The target was a JAB domain-containing protein from Bacteroidota.

Target sequence: MQSIKKVHYKKQAIEMFQSEIEKFEGLESGGVLIGHLEDDVLIIDKASNGGPNAVHEEFYFRADPNYIDMFIDMEIANSDCKLRYIGEWHTHPQIDPTPSDLDLQSLNEISESSGDFCILLIIGAINFQPKFFSKQAISIIKHVKERKFYLLKLNP

Starting nanobody, numbered sequentially along the chain: EVQLVESGGGLVQPGGSLRLSCAASGGISISDGMGWFRQAPGKEREFVAAIFGSGTRTAYADSVKGRFTISADNSKNTAYLQMNSLKPEDTAVYYCAKFSRFFKDDWGQGTLVTVSS

Computed backbone of the complex, before any changes:
């Protein structure tokens, strides 16, 4: 598989990020990312929320695992198996988007399961002023074979 | 490594029925995502049916809804495709697949189904 040069987030995914940030103001939120490859561009077609039993805290988020499993399976099936589980996303509403050690450990575990790569999107708090609409985000791609992390900016 | 073995293909008249089986080995549960695809001569492989969540969730292509039923027997680690009301258009090589949630899938060797008078 070629190295990923760019990540593109489709409208549904961006709308999910915005909706969760608004719903859980001040608390971490997140979910999973579903998408596909077009050449060296990773397309993120959809994002989930955390589900009904998710844990949302100021510095901690854990998705509802049963909800996440169902979401992934149904999105793969609904796309006639053309879309896949790409990785995860969550917010840092109280801090910048720097990944924690736990974030990186989780990304490594998912990457090993995929046998190729996965992505972690962290949306951090930088400018909480709505009229200036800037949030810093970090997309981290872990490639199992290259054993490297790549930082990509969110492309609105 | 997962090994998938299809069986149950053959010749059947229009309106007839067949049951395909897909036995999985290599220590992988069929409840992690199993499905059936088919490929007719000169066509691309197309989705037929999938089963997830230890048999609690299923999906079907529109062309087979109401005629085909996917099921699983976890004790035998085997998935089944019951094909009823078969039409000549169902003629294809049928493949079972173990879905990876990621970009890698495991495929069986295929079993031929021919629907003809």
């Amino acid at each position: 598989m070629q190295s990923i040069k760019k990540v593109h987030y489709k409208k549904q995914a961006i709308e999910m990020f915005q909706s969760e940030i608004e719903k859980f103001e001040g608390l971490e939120s997140g979910g999973v990312l579903i998408g596909h490859l077009e050449d060296d561009v990773l397309i993120i077609d959809k994002a989930s929320n955390g589900g009904p039993n998710a844990v949302h805290e100021e510095f901690y988020f854990r998705a509802d695992p049963n909800y996440i499993d169902m979401f992934i399976d149904m999105e793969i099936a609904n796309s006639d198996c053309k879309l896949r589980y790409i990785g995860e996303w969550h917010t840092h509403p109280q801090i910048d988007p720097t990944p924690s050690d736990l974030d990186l450990q989780s990304l490594n575990e998912i990457s090993e399961s995929s046998g190729d790569f996965c992505i972690l999107l962290i949306i951090g708090a930088i400018n909480f002023q709505p009229k200036f609409f800037s949030k810093q985000a970090i997309s981290i791609i872990k490639h199992v074979k290259e054993r490297k992390f790549y930082l990509l900016k969110l492309n609105p | 490594e997962v090994q998938l073995v299809e069986s149950g293909g053959g010749l059947v008249q229009p309106g007839g029925s067949l049951r395909l089986s897909c036995a999985a080995s290599g220590g992988i549960s069929i409840s992690d995502g199993m499905g059936w695809f088919r490929q007719a001569p000169g066509k691309e492989r197309e989705f037929v049916a999938a089963i997830f969540g230890s048999g609690t969730r299923t999906a079907y292509a529109d062309s087979v809804k109401g005629r085909f039923t996917i099921s699983a027997d976890n004790s035998k680690n085997t998935a089944y495709l019951q094909m009823n009301s078969l039409k000549p258009e169902d003629t294809a090589v049928y493949y079972c697949a173990k879905f990876s949630r990621f970009f890698k899938d495991d495929w069986g060797q295929g079993t031929l189904v021919t629907v003809s008078s």

All structures and changes in binding described here were computed, and none was checked by experiment.

## Step 1: positions 31, 57 and 99

Changing the binder's serine 31 to threonine, arginine 57 to leucine and phenylalanine 99 to arginine was predicted to weaken binding. In the template, the best design so far, Ser31 in CDR1 had no stable contact. Arg57 in CDR2 lay against target Met70 and formed a salt bridge with Asp73, while Phe99 in CDR3 touched target Cys81. The variant could not be placed reliably on the target, and no single edit could be blamed.

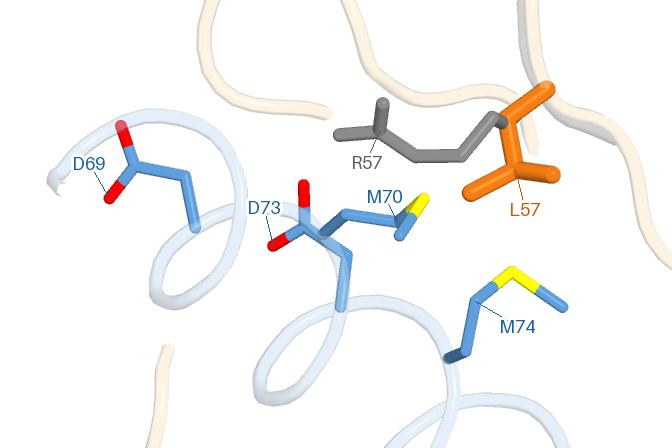
Arginine 57 to leucine overlaid near target Met70 and Asp73, with the old side chain gray, the new one orange and target residues blue. The close-ups each come from a single predicted structure, whose polar contacts are dashed; some don't hold up in repeat predictions, and the text doesn't count them.

## Step 2: position 52

With phenylalanine 52 changed to glycine, computed binding went down. The CDR2 ring had rested on Asp73 and Ala77 in a target helix. The variant had no dependable bound structure, probably because glycine removed that packing and made the loop more flexible.

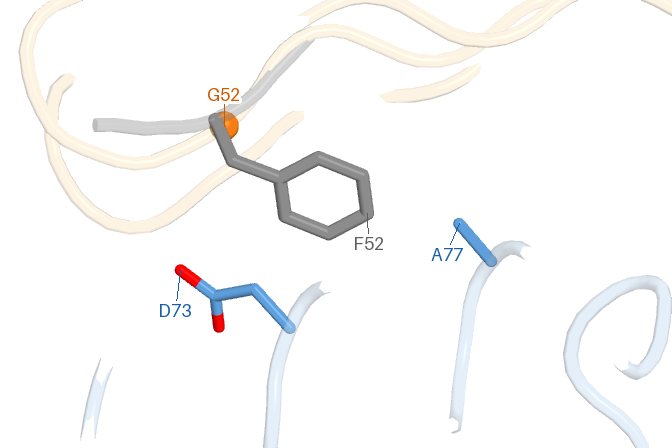
Phenylalanine 52 to glycine overlaid near target Asp73 and Ala77.

## Step 3: positions 102, 104 and 105

The predicted effect of phenylalanine 102 to valine, lysine 104 to serine and aspartate 105 to arginine, all in CDR3, was negative. Phe102 had packed against target Tyr85 and Ser114 and made a backbone hydrogen bond to Arg84. Lys104 had no lasting partner, and Asp105 formed a salt bridge with Arg84. No convincing complex emerged. A positive charge facing Arg84 and a smaller side chain at 102 were both plausible, unseparated causes.

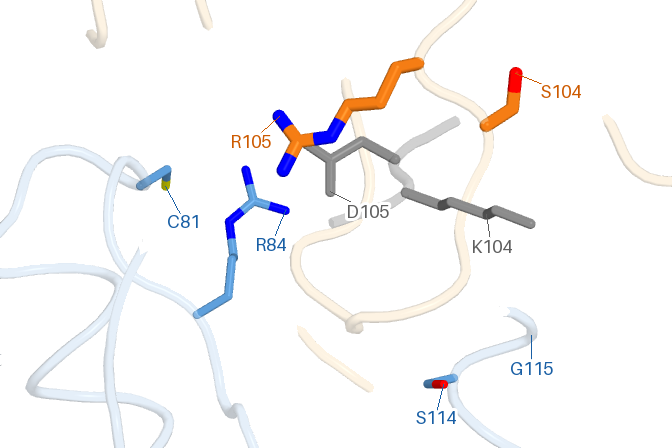
Aspartate 105 to arginine and lysine 104 to serine overlaid near target Arg84 and Gly115.

## Step 4: position 53

Glycine 53 to aspartate was predicted to impair binding. This CDR2 glycine had only grazed target Asp73. The variant's placement was uncertain, but repulsion between two nearby carboxylates was a reasonable explanation.

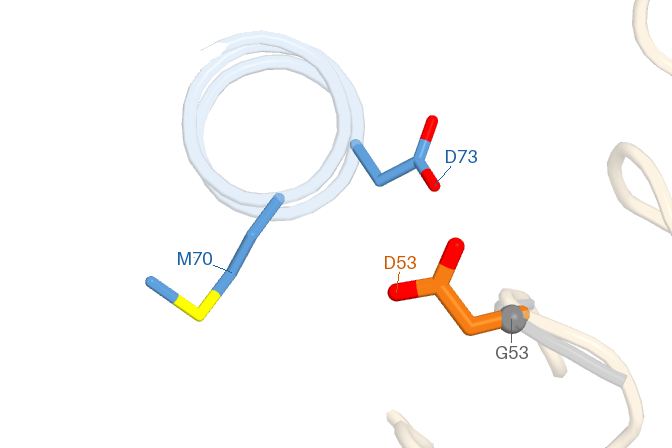
Glycine 53 to aspartate overlaid near target Met70 and Asp73.

## Step 5: position 53

Glycine 53 to tryptophan left predicted binding essentially unchanged. Trp53 found no stable partner, although binder Arg57 gained contact with target Ala77. Tolerance of so large a residue suggested that aspartate's problem had been charge rather than size. The template kept its glycine.

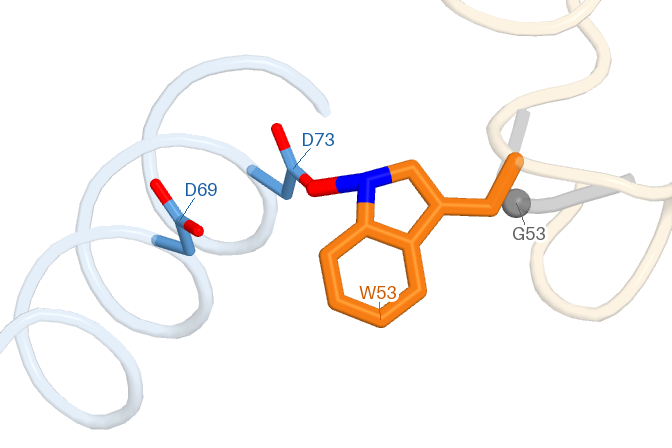
Glycine 53 to tryptophan overlaid near target Asp69 and Asp73.

## Step 6: positions 99, 101 and 102

Predicted binding was reduced by phenylalanine 99 to serine, arginine 101 to leucine and phenylalanine 102 to tyrosine. Arg101 in CDR3 had formed salt bridges with target Asp69 and Asp73, packed against Ile72 and Ile76, and paired backbone to backbone with Tyr85. Leucine could not supply those salt bridges. However, the rings touching target Cys81 and Tyr85 changed too, and without a reliable model of the complex the cause stayed open.

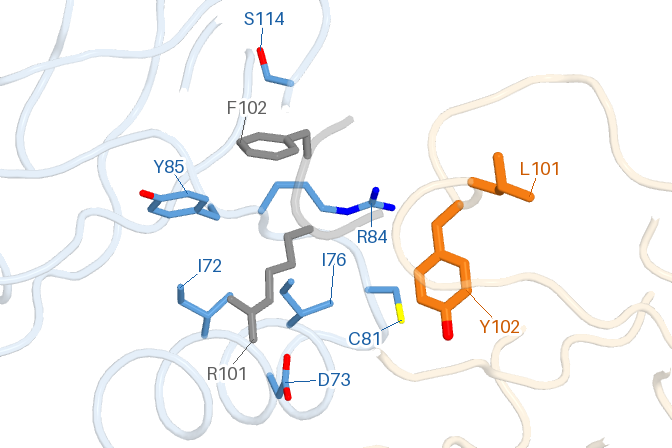
Phenylalanine 102 to tyrosine and arginine 101 to leucine overlaid near target Asp73, Arg84 and Tyr85.

## Step 7: position 33

Glycine 33 to phenylalanine was predicted to strengthen binding. The CDR1 glycine had made no consistent contact, whereas the ring reached Asp73, Ile76 and Ala77 on the target helix and Cys81 in the following loop. Binder Phe52 also picked up target Met74. The gain likely came from covering this largely nonpolar patch, and the variant became the template.

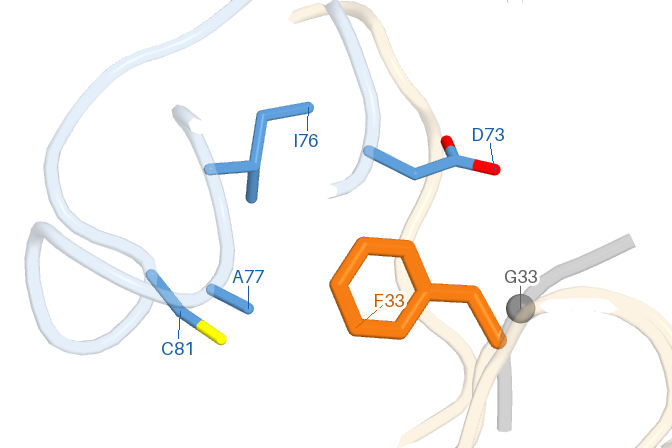
Glycine 33 to phenylalanine beside target Asp73, Ile76, Ala77 and Cys81.

## Step 8: positions 33, 52 and 59

Computed binding fell sharply with phenylalanine 33 to glutamate, phenylalanine 52 to tyrosine and alanine 59 to methionine. Both rings had covered the target helix, and Ala59 in CDR2 had just brushed its Ala77. No trustworthy complex was obtained. Glutamate seemed poorly suited to a nonpolar patch bordered by Asp73, though crowding from the other two edits could also have contributed.

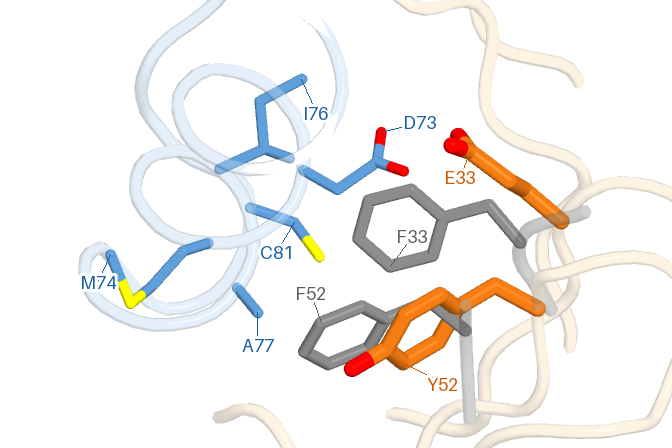
Phenylalanine 52 to tyrosine and phenylalanine 33 to glutamate near target Asp73, Ile76 and Ala77.

## Step 9: position 99

Phenylalanine 99 to leucine improved predicted binding. Both side chains packed against target Cys81, so the contacts did not explain the gain. A smaller hydrophobic residue may simply have fitted better. Leu99 joined Phe33 in the template.

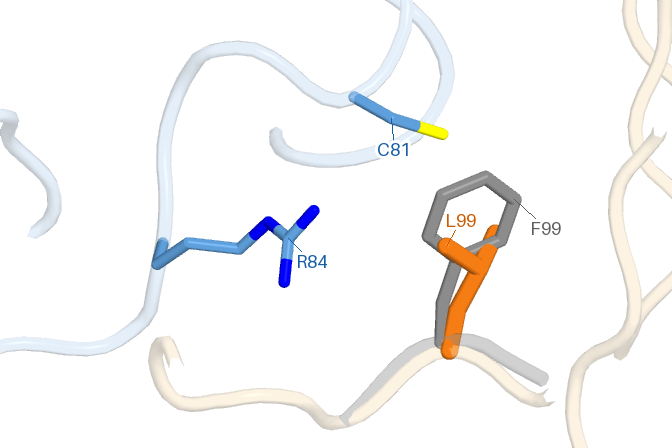
Phenylalanine 99 to leucine beside target Cys81 and Arg84.

## Step 10: positions 99, 100 and 102

Leucine 99 to phenylalanine, serine 100 to methionine and phenylalanine 102 to histidine had a strongly negative predicted effect. Position 99 still met target Cys81, as did Phe33, but Met100 lost the backbone hydrogen bond that serine had made to Arg84. His102 kept its own bond to Arg84 and its packing on Tyr85 and Ser114, yet lacked phenylalanine's contacts with target Ile110 and Ser113. These losses, along with undoing the previous edit, may all have mattered.

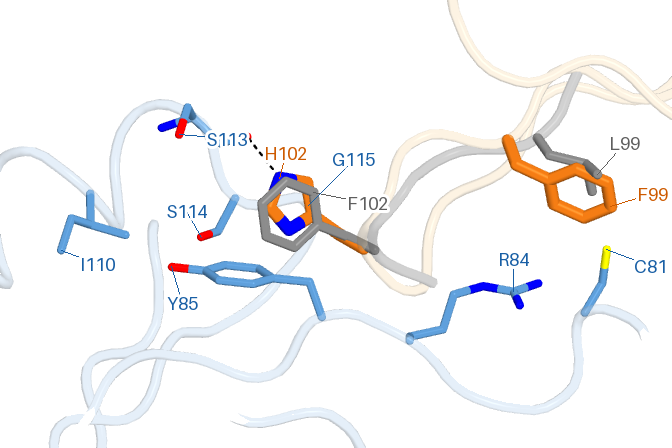
Phenylalanine 102 to histidine and leucine 99 to phenylalanine near target Cys81, Tyr85, Ile110 and Ser113.

## Step 11: position 57

When arginine 57 was changed to leucine alone, computed binding went up. In this template the arginine touched only target Met70, without its original salt bridge. Leucine instead lay against Asp73, Met74 and Ala77, which suggested that compact nonpolar packing suited this helix face. Binder Phe52 traded target Met74 for Ile76, Phe33 lost Ile76, and Lys104 gained Asp116. Leu57 was carried forward, although it had been part of the unfavorable combination in step 1.

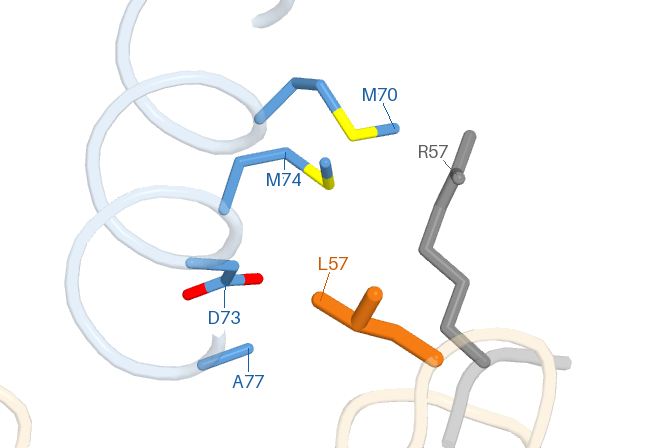
Arginine 57 to leucine beside target Met70, Asp73, Met74 and Ala77.

## Step 12: position 105

Aspartate 105 to tyrosine was predicted to weaken binding greatly. Tyrosine packed against target Arg84 and hydrogen-bonded to both it and the Cys81 backbone, but the salt bridge was gone. Neighboring Lys104 also lost its hydrogen bond to the target's Gly115 backbone and its contact with Asp116. The new neutral contacts apparently could not replace the charge pair.

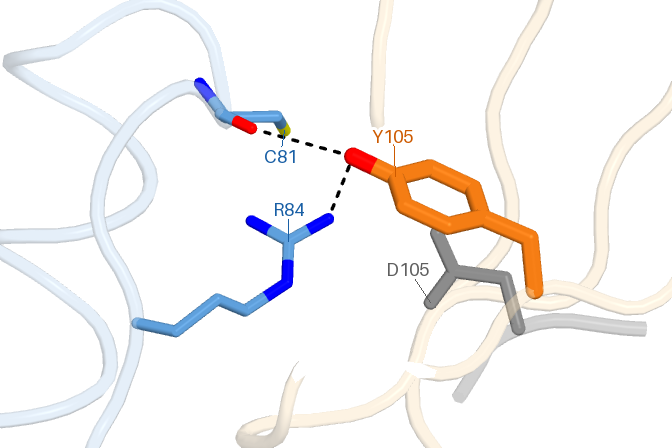
Aspartate 105 to tyrosine beside target Cys81 and Arg84.

## Step 13: position 100

Serine 100 to arginine reduced predicted binding. The backbone hydrogen bond to target Arg84 survived, but Lys104 lost its bond to target Gly115, and contact with target Ile76 passed from Phe52 to Phe33. A long, positive side chain near Arg84 may have unsettled CDR3.

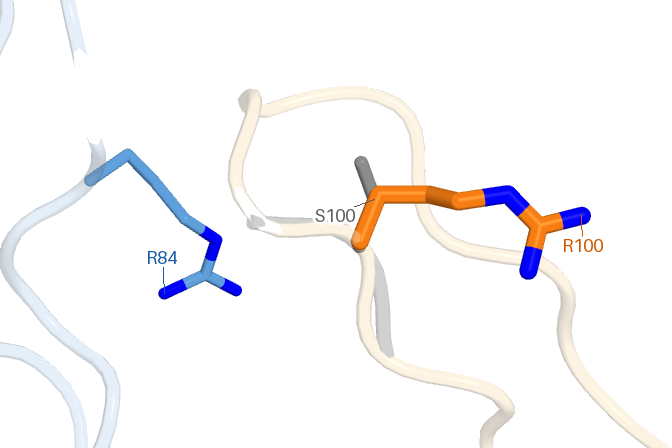
Serine 100 to arginine beside target Arg84.

## Step 14: position 99

For leucine 99 to tyrosine, the predicted effect was strongly negative. Leucine had by now only skimmed target Cys81 and Arg84, and the variant could not be positioned with confidence. Since leucine had also outperformed phenylalanine, the site probably had little room for a ring, especially one bearing a hydroxyl.

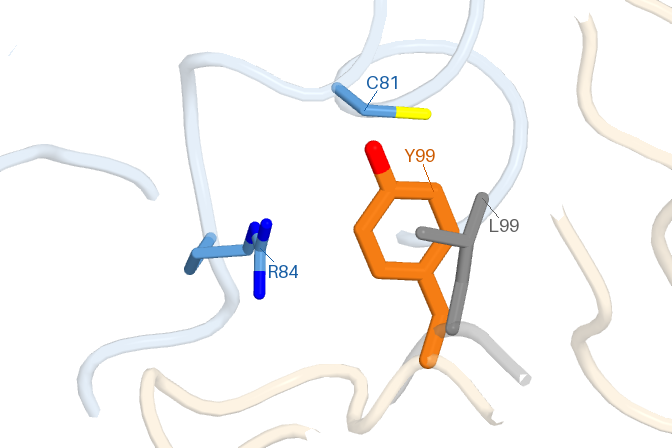
Leucine 99 to tyrosine near target Cys81 and Arg84.

## Step 15: positions 30, 31 and 53

Isoleucine 30 to serine and serine 31 to threonine in CDR1, with glycine 53 to tryptophan in CDR2, were predicted to improve binding. None of these positions had a stable target contact before or after. Elsewhere, Phe33 gained packing on target Ile76, Ala77 and Cys81, while Phe52 lost Ile76 and Ala77, and Arg101 lost a hydrogen bond to the target's Asp69 backbone. The benefit may have come indirectly through loop shape, and no one edit could be credited. All three were kept.

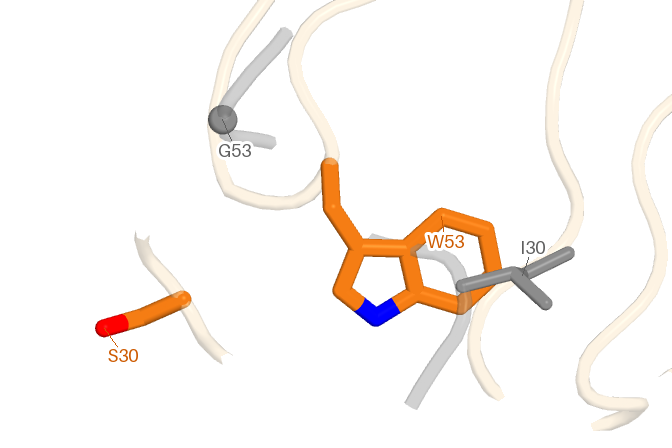
Glycine 53 to tryptophan and isoleucine 30 to serine in overlay, with no target residue close enough to be drawn.

## What the predictions favored

The design from step 15 was the best overall, with a confidently modelled interface and much stronger predicted binding than the start. It carried Ser30, Thr31, Phe33, Trp53, Leu57 and Leu99.

Final sequence: EVQLVESGGGLVQPGGSLRLSCAASGGISSTDFMGWFRQAPGKEREFVAAIFWSGTLTAYADSVKGRFTISADNSKNTAYLQMNSLKPEDTAVYYCAKLSRFFKDDWGQGTLVTVSS

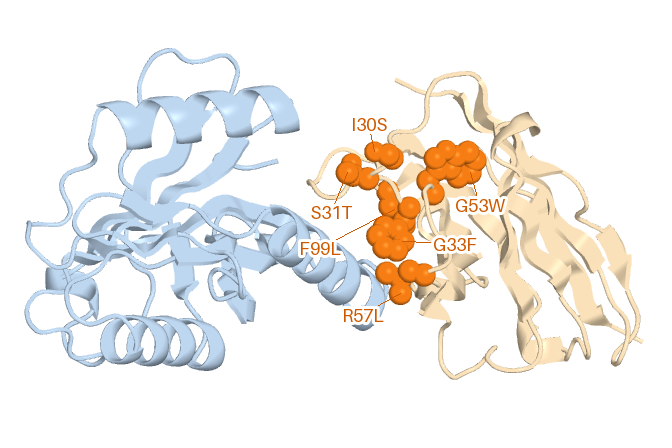
The final complex, with the target pale blue, the binder pale orange and side chains that differ from the start as orange spheres.

The predictions favored hydrophobic cover from target Asp73 to Cys81. Phe33, Phe52 and Leu57 supplied it along the helix, supported by Ala59 and framework Phe47, while leucine suited position 99 beside Cys81.

In CDR3, they favored keeping complementary charges: Arg101 against target Asp69 and Asp73, and Asp105 against Arg84. Ser100, Arg101 and Phe102 made backbone hydrogen bonds with the target's Arg84–Tyr85 strand, and Lys104 bonded to Gly115. Phe102 covered target Tyr85 and Ser114, and Phe103 lay against His36, Leu37, Leu42, Arg84, Ile86 and Phe117. Positions 101 and 102 were never edited alone, nor 103 at all, so their importance rested mainly on contacts.

The predictions argued against removing the ring at 52, placing aspartate at 53, using an aromatic residue at 99, putting arginine at 100, or giving up the negative charge at 105.